Tuning a nanobody against a VOC domain protein

A surface crowded with charges is awkward to bind, because water already suits it well and a partner must replace the hydrogen bonds it displaces. This site, on a VOC domain-containing protein from the PVC group, posed that problem to a nanobody across a helix, a strand and their neighboring loops. Every structure and effect described here came from computation, not measurement.

Target sequence: MNVERVKYVIWANDMDRALNFYETVFDGEIAKRSEVISEVVVAGATIGIHGGGEGSVTWTGMTFQVADVVQGASEVKAAGGTLTREPQEEDGEPPHLAMCRDPEGNEFMLTRKRS

Starting nanobody: QVQLVESGGGLVQAGDSLRLSCAASGRTISNLAMAWFRQAPGKEREFVAAIPGGGLSTFYADSVRGRFTISKDNAKNTVNLRMNSLKSEDTAIYYCAASERYSRRKAADPDYYDYWGQGTQVTVSS

Computed backbone of the complex, before any changes:
């Protein structure tokens, strides 16, 4: 099988709210917009967003590695997301993890590179 | 194919307001990012404002922020630029542009836009 492309697919109740979240929080490029399926590119990866989501909480498995998890968590909240696990220091090191939810119910992680 | 036609330009005095309109045909603007650019004589084409397909997250050049407002009317298939507190420095040909993509990082780059109108002249006298 010759794979030409891989993308992640998540669901949105409100397509424009979802697109705005990923564009503003992660500096995503909206490569395609429609009411049925849109695409946002973040750091070279494509996130497909399917319309018709019902707001169900869903663990997506998406992990966004960022330089500063605390700052990233603040940006998630400012853009209308929520935290399901606050970033916390461990053994005197900066927080390495925050558990987040977008406005559509999709859950994901912010992480940082560990030394 | 998308065709864009600007209207609403004219001669006004400094401090006046003006509303530009850009009518799109061939496709609906609801899925297009739209922008306004301007070009004064002898200068490069300059970014003014952009609005993504869903109409959230409008973006403005610093020189017009707080004075200009970009908006869409999906029912009329138009994008508008409300220009308040006009200055002589705002004198230019104003161009409407459209793209199937949108990125805030690229919104000010004229090469990011695939479709262009022919422009409408705005002249602000002091």
């Amino acid at each position: 099988m010759n794979v030409e492309r891989v993308k992640y697919v998540i669901w949105a109740n409100d397509m424009d709210r979802a697109l705005n979240f990923y564009e503003t929080v992660f500096d995503g490029e909206i490569a395609k917009r429609s009411e049925v399926i849109s695409e946002v590119v973040v750091a070279g990866a494509t996130i497909g967003i399917h319309g018709g989501g019902e707001g169900s909480v869903t663990w997506t498995g998406m992990t966004f590695q960022v330089a500063d998890v605390v700052q990233g968590a603040s940006e998630v909240k400012a853009a209308g997301g929520t935290l399901t696990r606050e970033p916390q220091e461990e053994d005197g090191e900066p927080p390495h993890l925050a558990m987040c939810r977008d406005p559509e119910g999709n859950e994901f992680m912010l992480t940082r590179k560990r030394s | 194919q998308v065709q864009l036609v600007e209207s609403g330009g004219g001669l006004v005095q400094a401090g006046d307001s003006l509303r530009l309109s850009c009518a799109a045909s061939g496709r609906t603007i609801s899925n297009l990012a739209m922008a306004w650019f301007r070009q004064a004589p002898g200068k490069e084409r300059e970014f003014v404002a952009a609005i993504p397909g869903g109409g959230l997250s409008t973006f403005y050049a610093d020189s017009v922020r707080g004075r200009f407002t970009i908006s869409k009317d999906n029912a009329k298939n138009t994008v508008n630029l409300r220009m308040n507190s006009l200055k002589s420095e705002d004198t230019a040909i104003y161009y409407c542009a459209a793209s199937e993509r949108y990125s805030r990082r690229k919104a000010a780059d004229p090469d990011y836009y695939d479709y262009w109108g022919q422009g409408t002249q705005v002249t602000v006298s002091s």

Numbering runs sequentially along each chain and follows no antibody scheme. Each mutant was built from and compared with the working design, the best one up to that point.

The prediction for Y112G placed it far below the starting design. Tyr112 in the nanobody's CDR3 loop had hydrogen-bonded to target Glu29, and with glycine there the nanobody could not be placed reliably. Glycine removes the side chain and loosens the backbone, and either might have contributed.

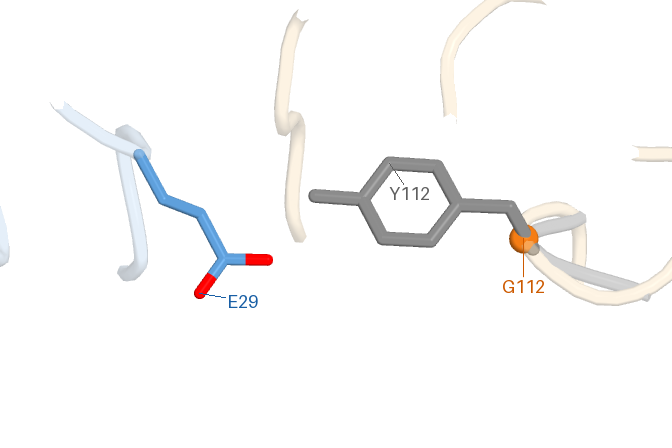
Y112G overlaid on the earlier pose near target Glu29, with the old side chain in gray, the new residue in orange and the target in blue. These views use one predicted model apiece and draw its polar contacts as dashes; the text counts only contacts that most of the models share.

Honestly, the Y102K mutant looked like a big step backward in the modelling. Tyr102 in CDR3 had rested against target Glu23 and Ile30, sharing a backbone hydrogen bond with the latter. Lysine gave no trustworthy complex, suggesting that a positive charge could not stand in for the ring.

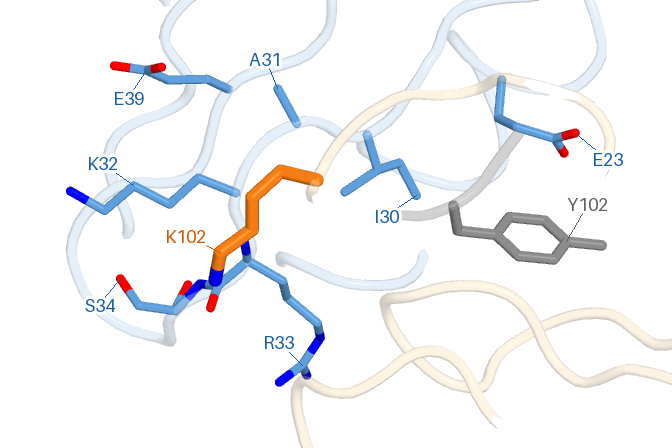
Y102K overlaid on the earlier pose, with target residues including Glu23, Ile30 and Lys32.

The way I saw it, Y102L was a heavy loss for predicted binding. Leucine kept some of tyrosine's greasy character, yet no convincing pose emerged. The surface at target Glu23 and Ile30 may have needed something flatter than a branched side chain.

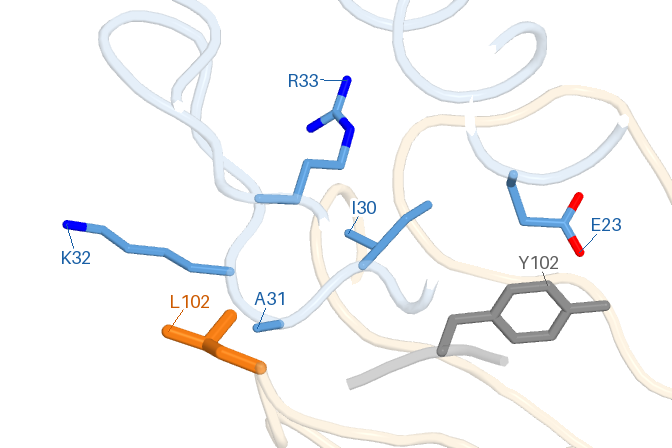
Y102L overlaid on the earlier pose, beside target Glu23 and Ile30 through Arg33.

In terms of predicted binding, G53L was an improvement over the working design. Gly53 in CDR2 had only grazed target Arg33, whereas leucine settled against both Ile30 and Arg33. Covering isoleucine and the hydrocarbon stretch of arginine probably paid off, even though the nanobody's Tyr102 lost its own packing against Ile30. The swap was kept.

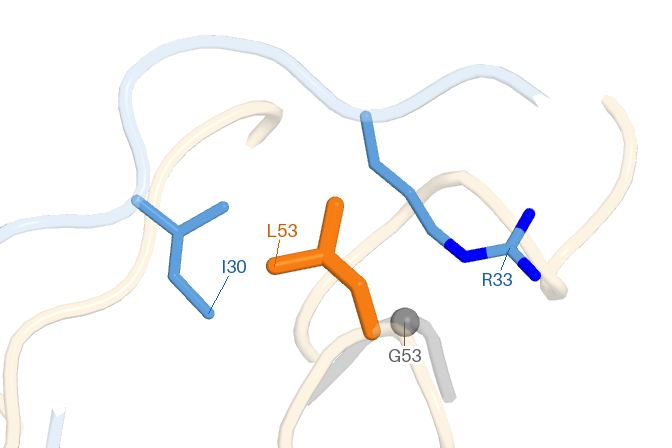
G53L with target Ile30 and Arg33.

The calculation put R101H far beneath the working design. Arg101 in CDR3 had formed a salt bridge with target Glu29 and leaned on Ala31. Histidine left the pose uncertain, plausibly because it is shorter and mostly neutral, making it a poor partner for that carboxylate.

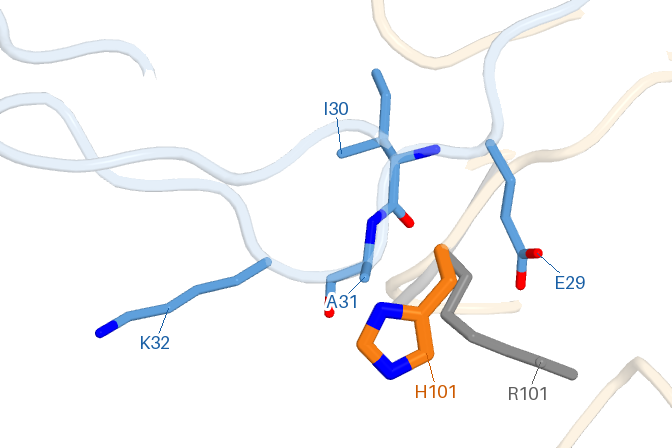
R101H with target Glu29 through Lys32.

Frankly, the modelled S57Y mutant looked like a step backward. Ser57 in CDR2 had hydrogen-bonded to target Asn20, and tyrosine bonded to Glu23 instead. Although the nanobody's Tyr102 regained its packing against Ile30, a small polar group beside Asn20 seemed to suit the target's helix better.

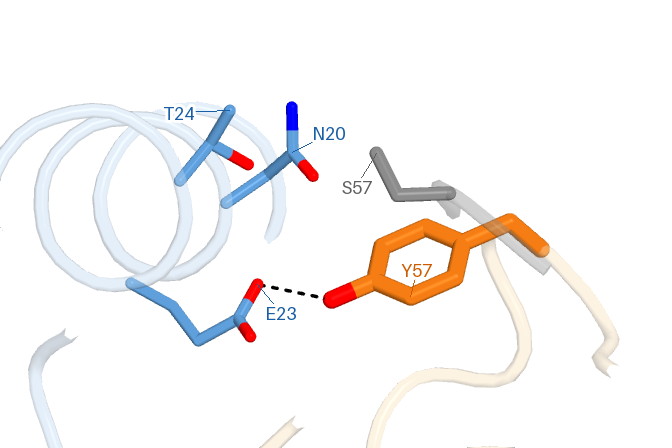
S57Y with target Asn20, Glu23 and Thr24.

To my eye, Y112T was a non-event for predicted binding. Threonine gave up the hydrogen bond to target Glu29 and made no lasting contact of its own. That bond therefore appeared dispensable, at least with Leu53 in the nanobody, and glycine's earlier cost may have come from a floppier loop. Tyr112 stayed.

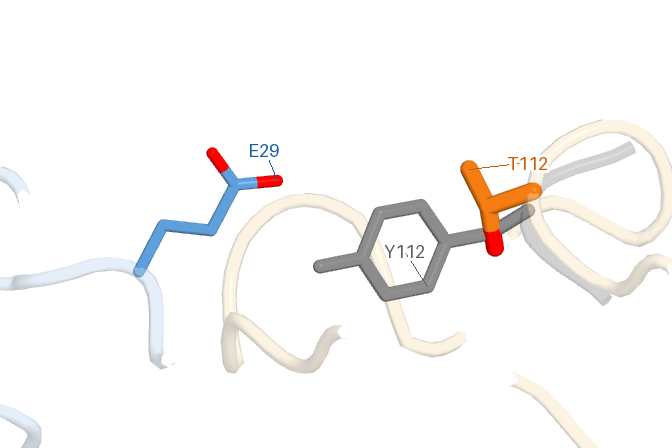
Y112T with target Glu29.

For computed binding, Y102F was an advance on the working design. Phenylalanine preserved the packing against target Glu23 and the backbone bond with Ile30, while the nanobody's Arg104 gained a hydrogen bond to target Thr24. Removing the hydroxyl may have let CDR3 sit more comfortably. Phe102 was carried forward.

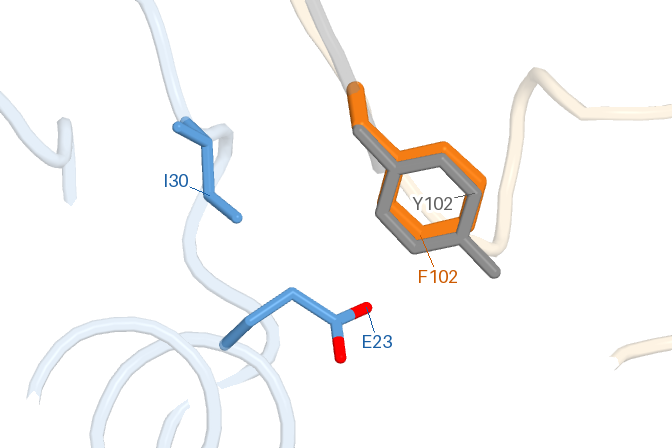
Y102F with target Glu23 and Ile30.

The prediction ranked L53F above the working design. Like leucine, phenylalanine lay against target Ile30 and Arg33, but new contacts appeared elsewhere. The nanobody's Asn31 packed against target Arg33, its Gly54 backbone hydrogen-bonded to Asp16, and its Arg104 pressed against Thr24. The broader side chain perhaps seated the whole interface better, and Phe53 joined the working design.

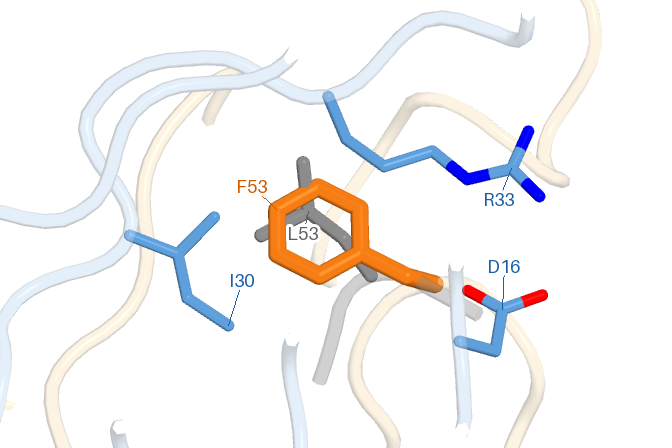
L53F with target Asp16, Ile30 and Arg33.

Honestly, G54S looked like a setback in the prediction. Serine touched target Asp16, but the backbone hydrogen bond made by Gly54 in CDR2 was gone. Glycine can adopt backbone angles that other residues resist, which may be what that bond required.

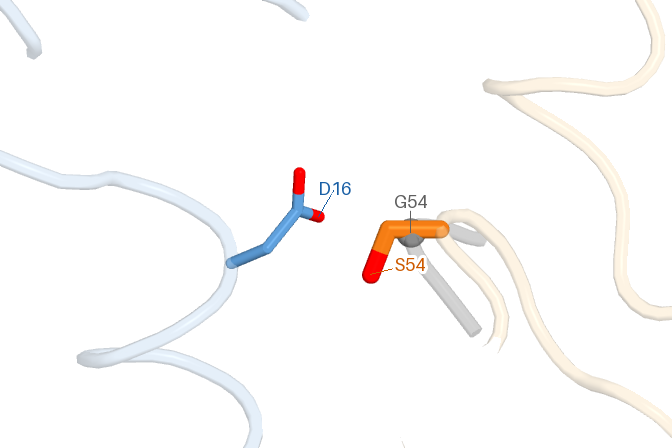
G54S with target Asp16.

As I read it, F102R was a severe loss for expected binding. Phenylalanine had packed against target Glu23 and held a backbone bond with Ile30, while arginine yielded no dependable arrangement. As with lysine, a flexible, charged chain seemed a poor substitute for an aromatic ring.

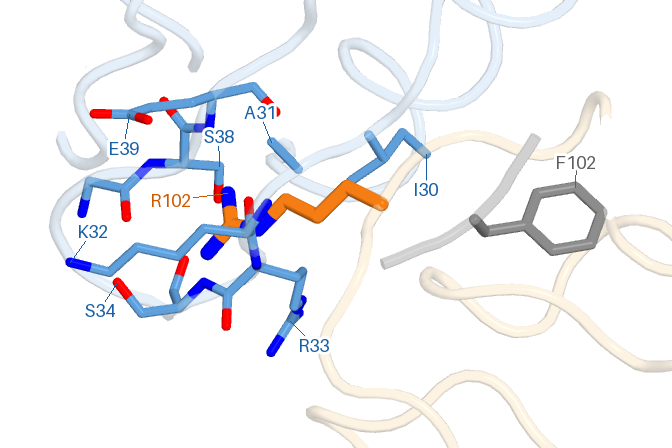
F102R overlaid on the earlier pose, with target residues including Ile30, Arg33 and Glu39.

In terms of modelled binding, F53W was a long step back from the working design. Tryptophan still contacted target Ile30 and Arg33, but the nanobody's Gly54 lost its bond to Asp16. The double ring may have been too bulky, nudging the neighboring backbone out of position.

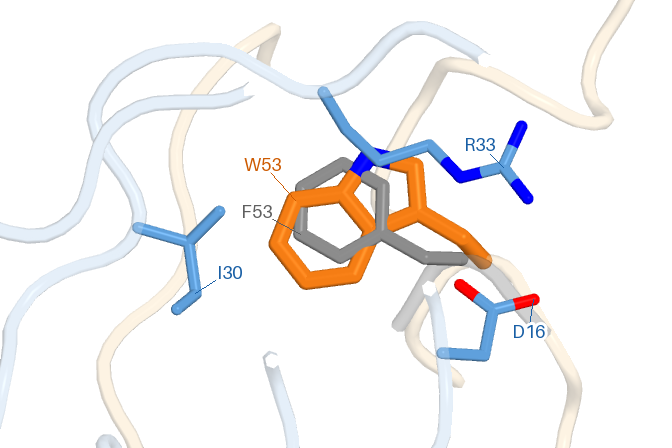
F53W with target Asp16, Ile30 and Arg33.

The calculation left S30T about level with the working design. Ser30 in CDR1 only brushed target Arg33, and threonine made similarly faint contact with Arg33 and Glu35. An extra methyl group at the rim probably had little to do, and serine remained.

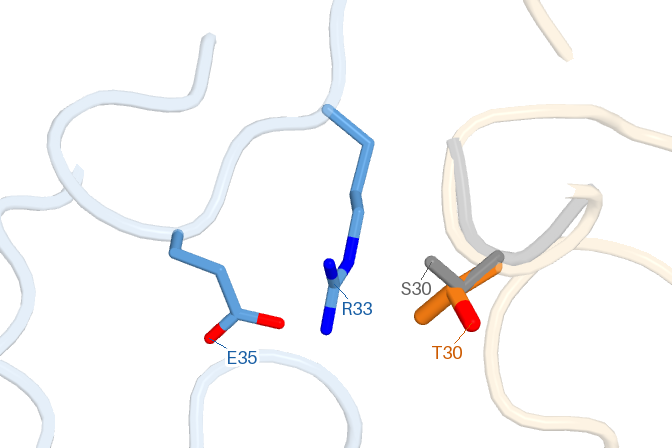
S30T with target Arg33 and Glu35.

In all honesty, the computed F102N mutant looked like a major step backward. Where phenylalanine had engaged target Glu23 and Ile30, asparagine produced no reliable complex. Its small, polar amide presumably lacked the ring's packing surface.

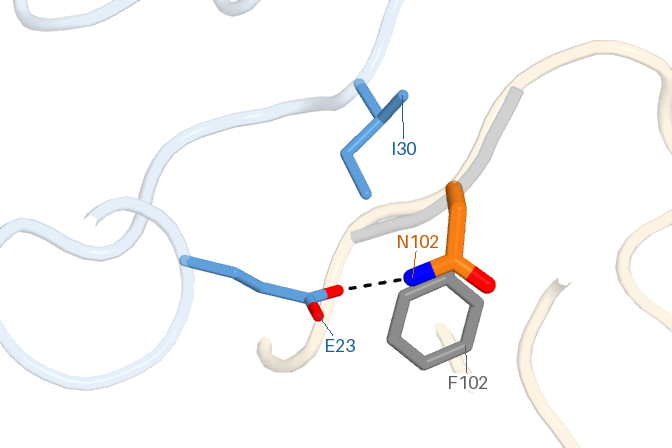
F102N with target Glu23 and Ile30.

The way I saw it, N31D made little difference to predicted binding. Asn31 in CDR1 had hydrogen-bonded to and packed against target Arg33, and aspartate replaced those contacts with a salt bridge. The attraction may have been offset by the cost of stripping water from the new charge. Asn31 was retained.

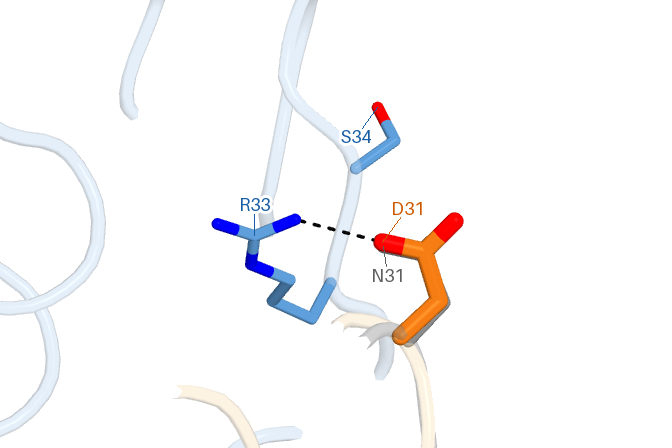
N31D with target Arg33 and Ser34.

In terms of expected binding, F102W was neither a gain nor a loss. Tryptophan kept the packing against target Glu23 and the backbone bond with Ile30, adding a hydrogen bond to the former and packing against the latter. The contacts did not explain why these additions brought no benefit. Phe102 stayed.

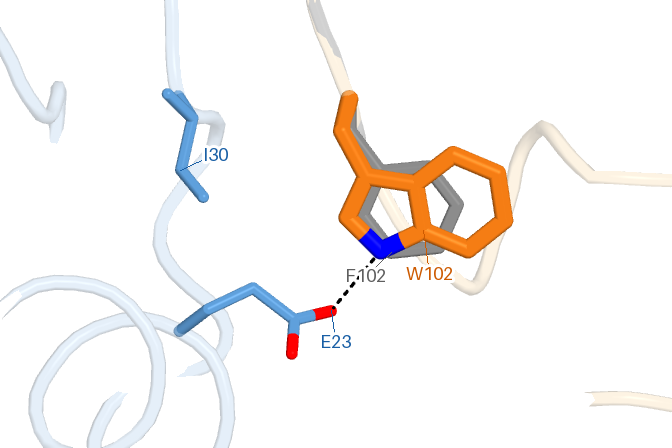
F102W with target Glu23 and Ile30.

The best design overall was G53F+Y102F, which had a confidently modelled interface and was predicted to bind far better than the start.

Final nanobody: QVQLVESGGGLVQAGDSLRLSCAASGRTISNLAMAWFRQAPGKEREFVAAIPFGGLSTFYADSVRGRFTISKDNAKNTVNLRMNSLKSEDTAIYYCAASERFSRRKAADPDYYDYWGQGTQVTVSS

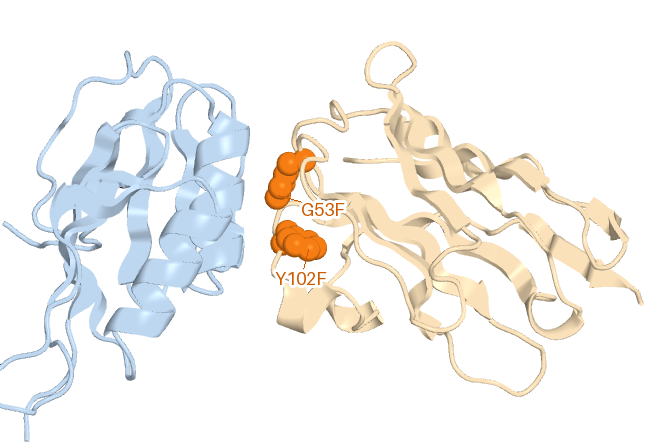
The final complex, with the target in pale blue, the nanobody in pale orange and the G53F+Y102F side chains as orange spheres.

For this target, the predictions favored two rings amid polar contacts. Nanobody position 53 did best with phenylalanine against target Ile30 and Arg33, while position 102 wanted an aromatic beside Glu23, preferably phenylalanine or tryptophan. The predictions also favored Arg101 opposite target Glu29, Gly54 beside target Asp16 and Ser57 beside target Asn20. The nanobody's Arg104 and Arg105 formed salt bridges with target Glu23 and Asp27, though neither was varied. The choices to avoid, by these predictions, were a nonaromatic residue at 102, tryptophan at 53, histidine at 101, glycine at 112 and added bulk at 54 or 57.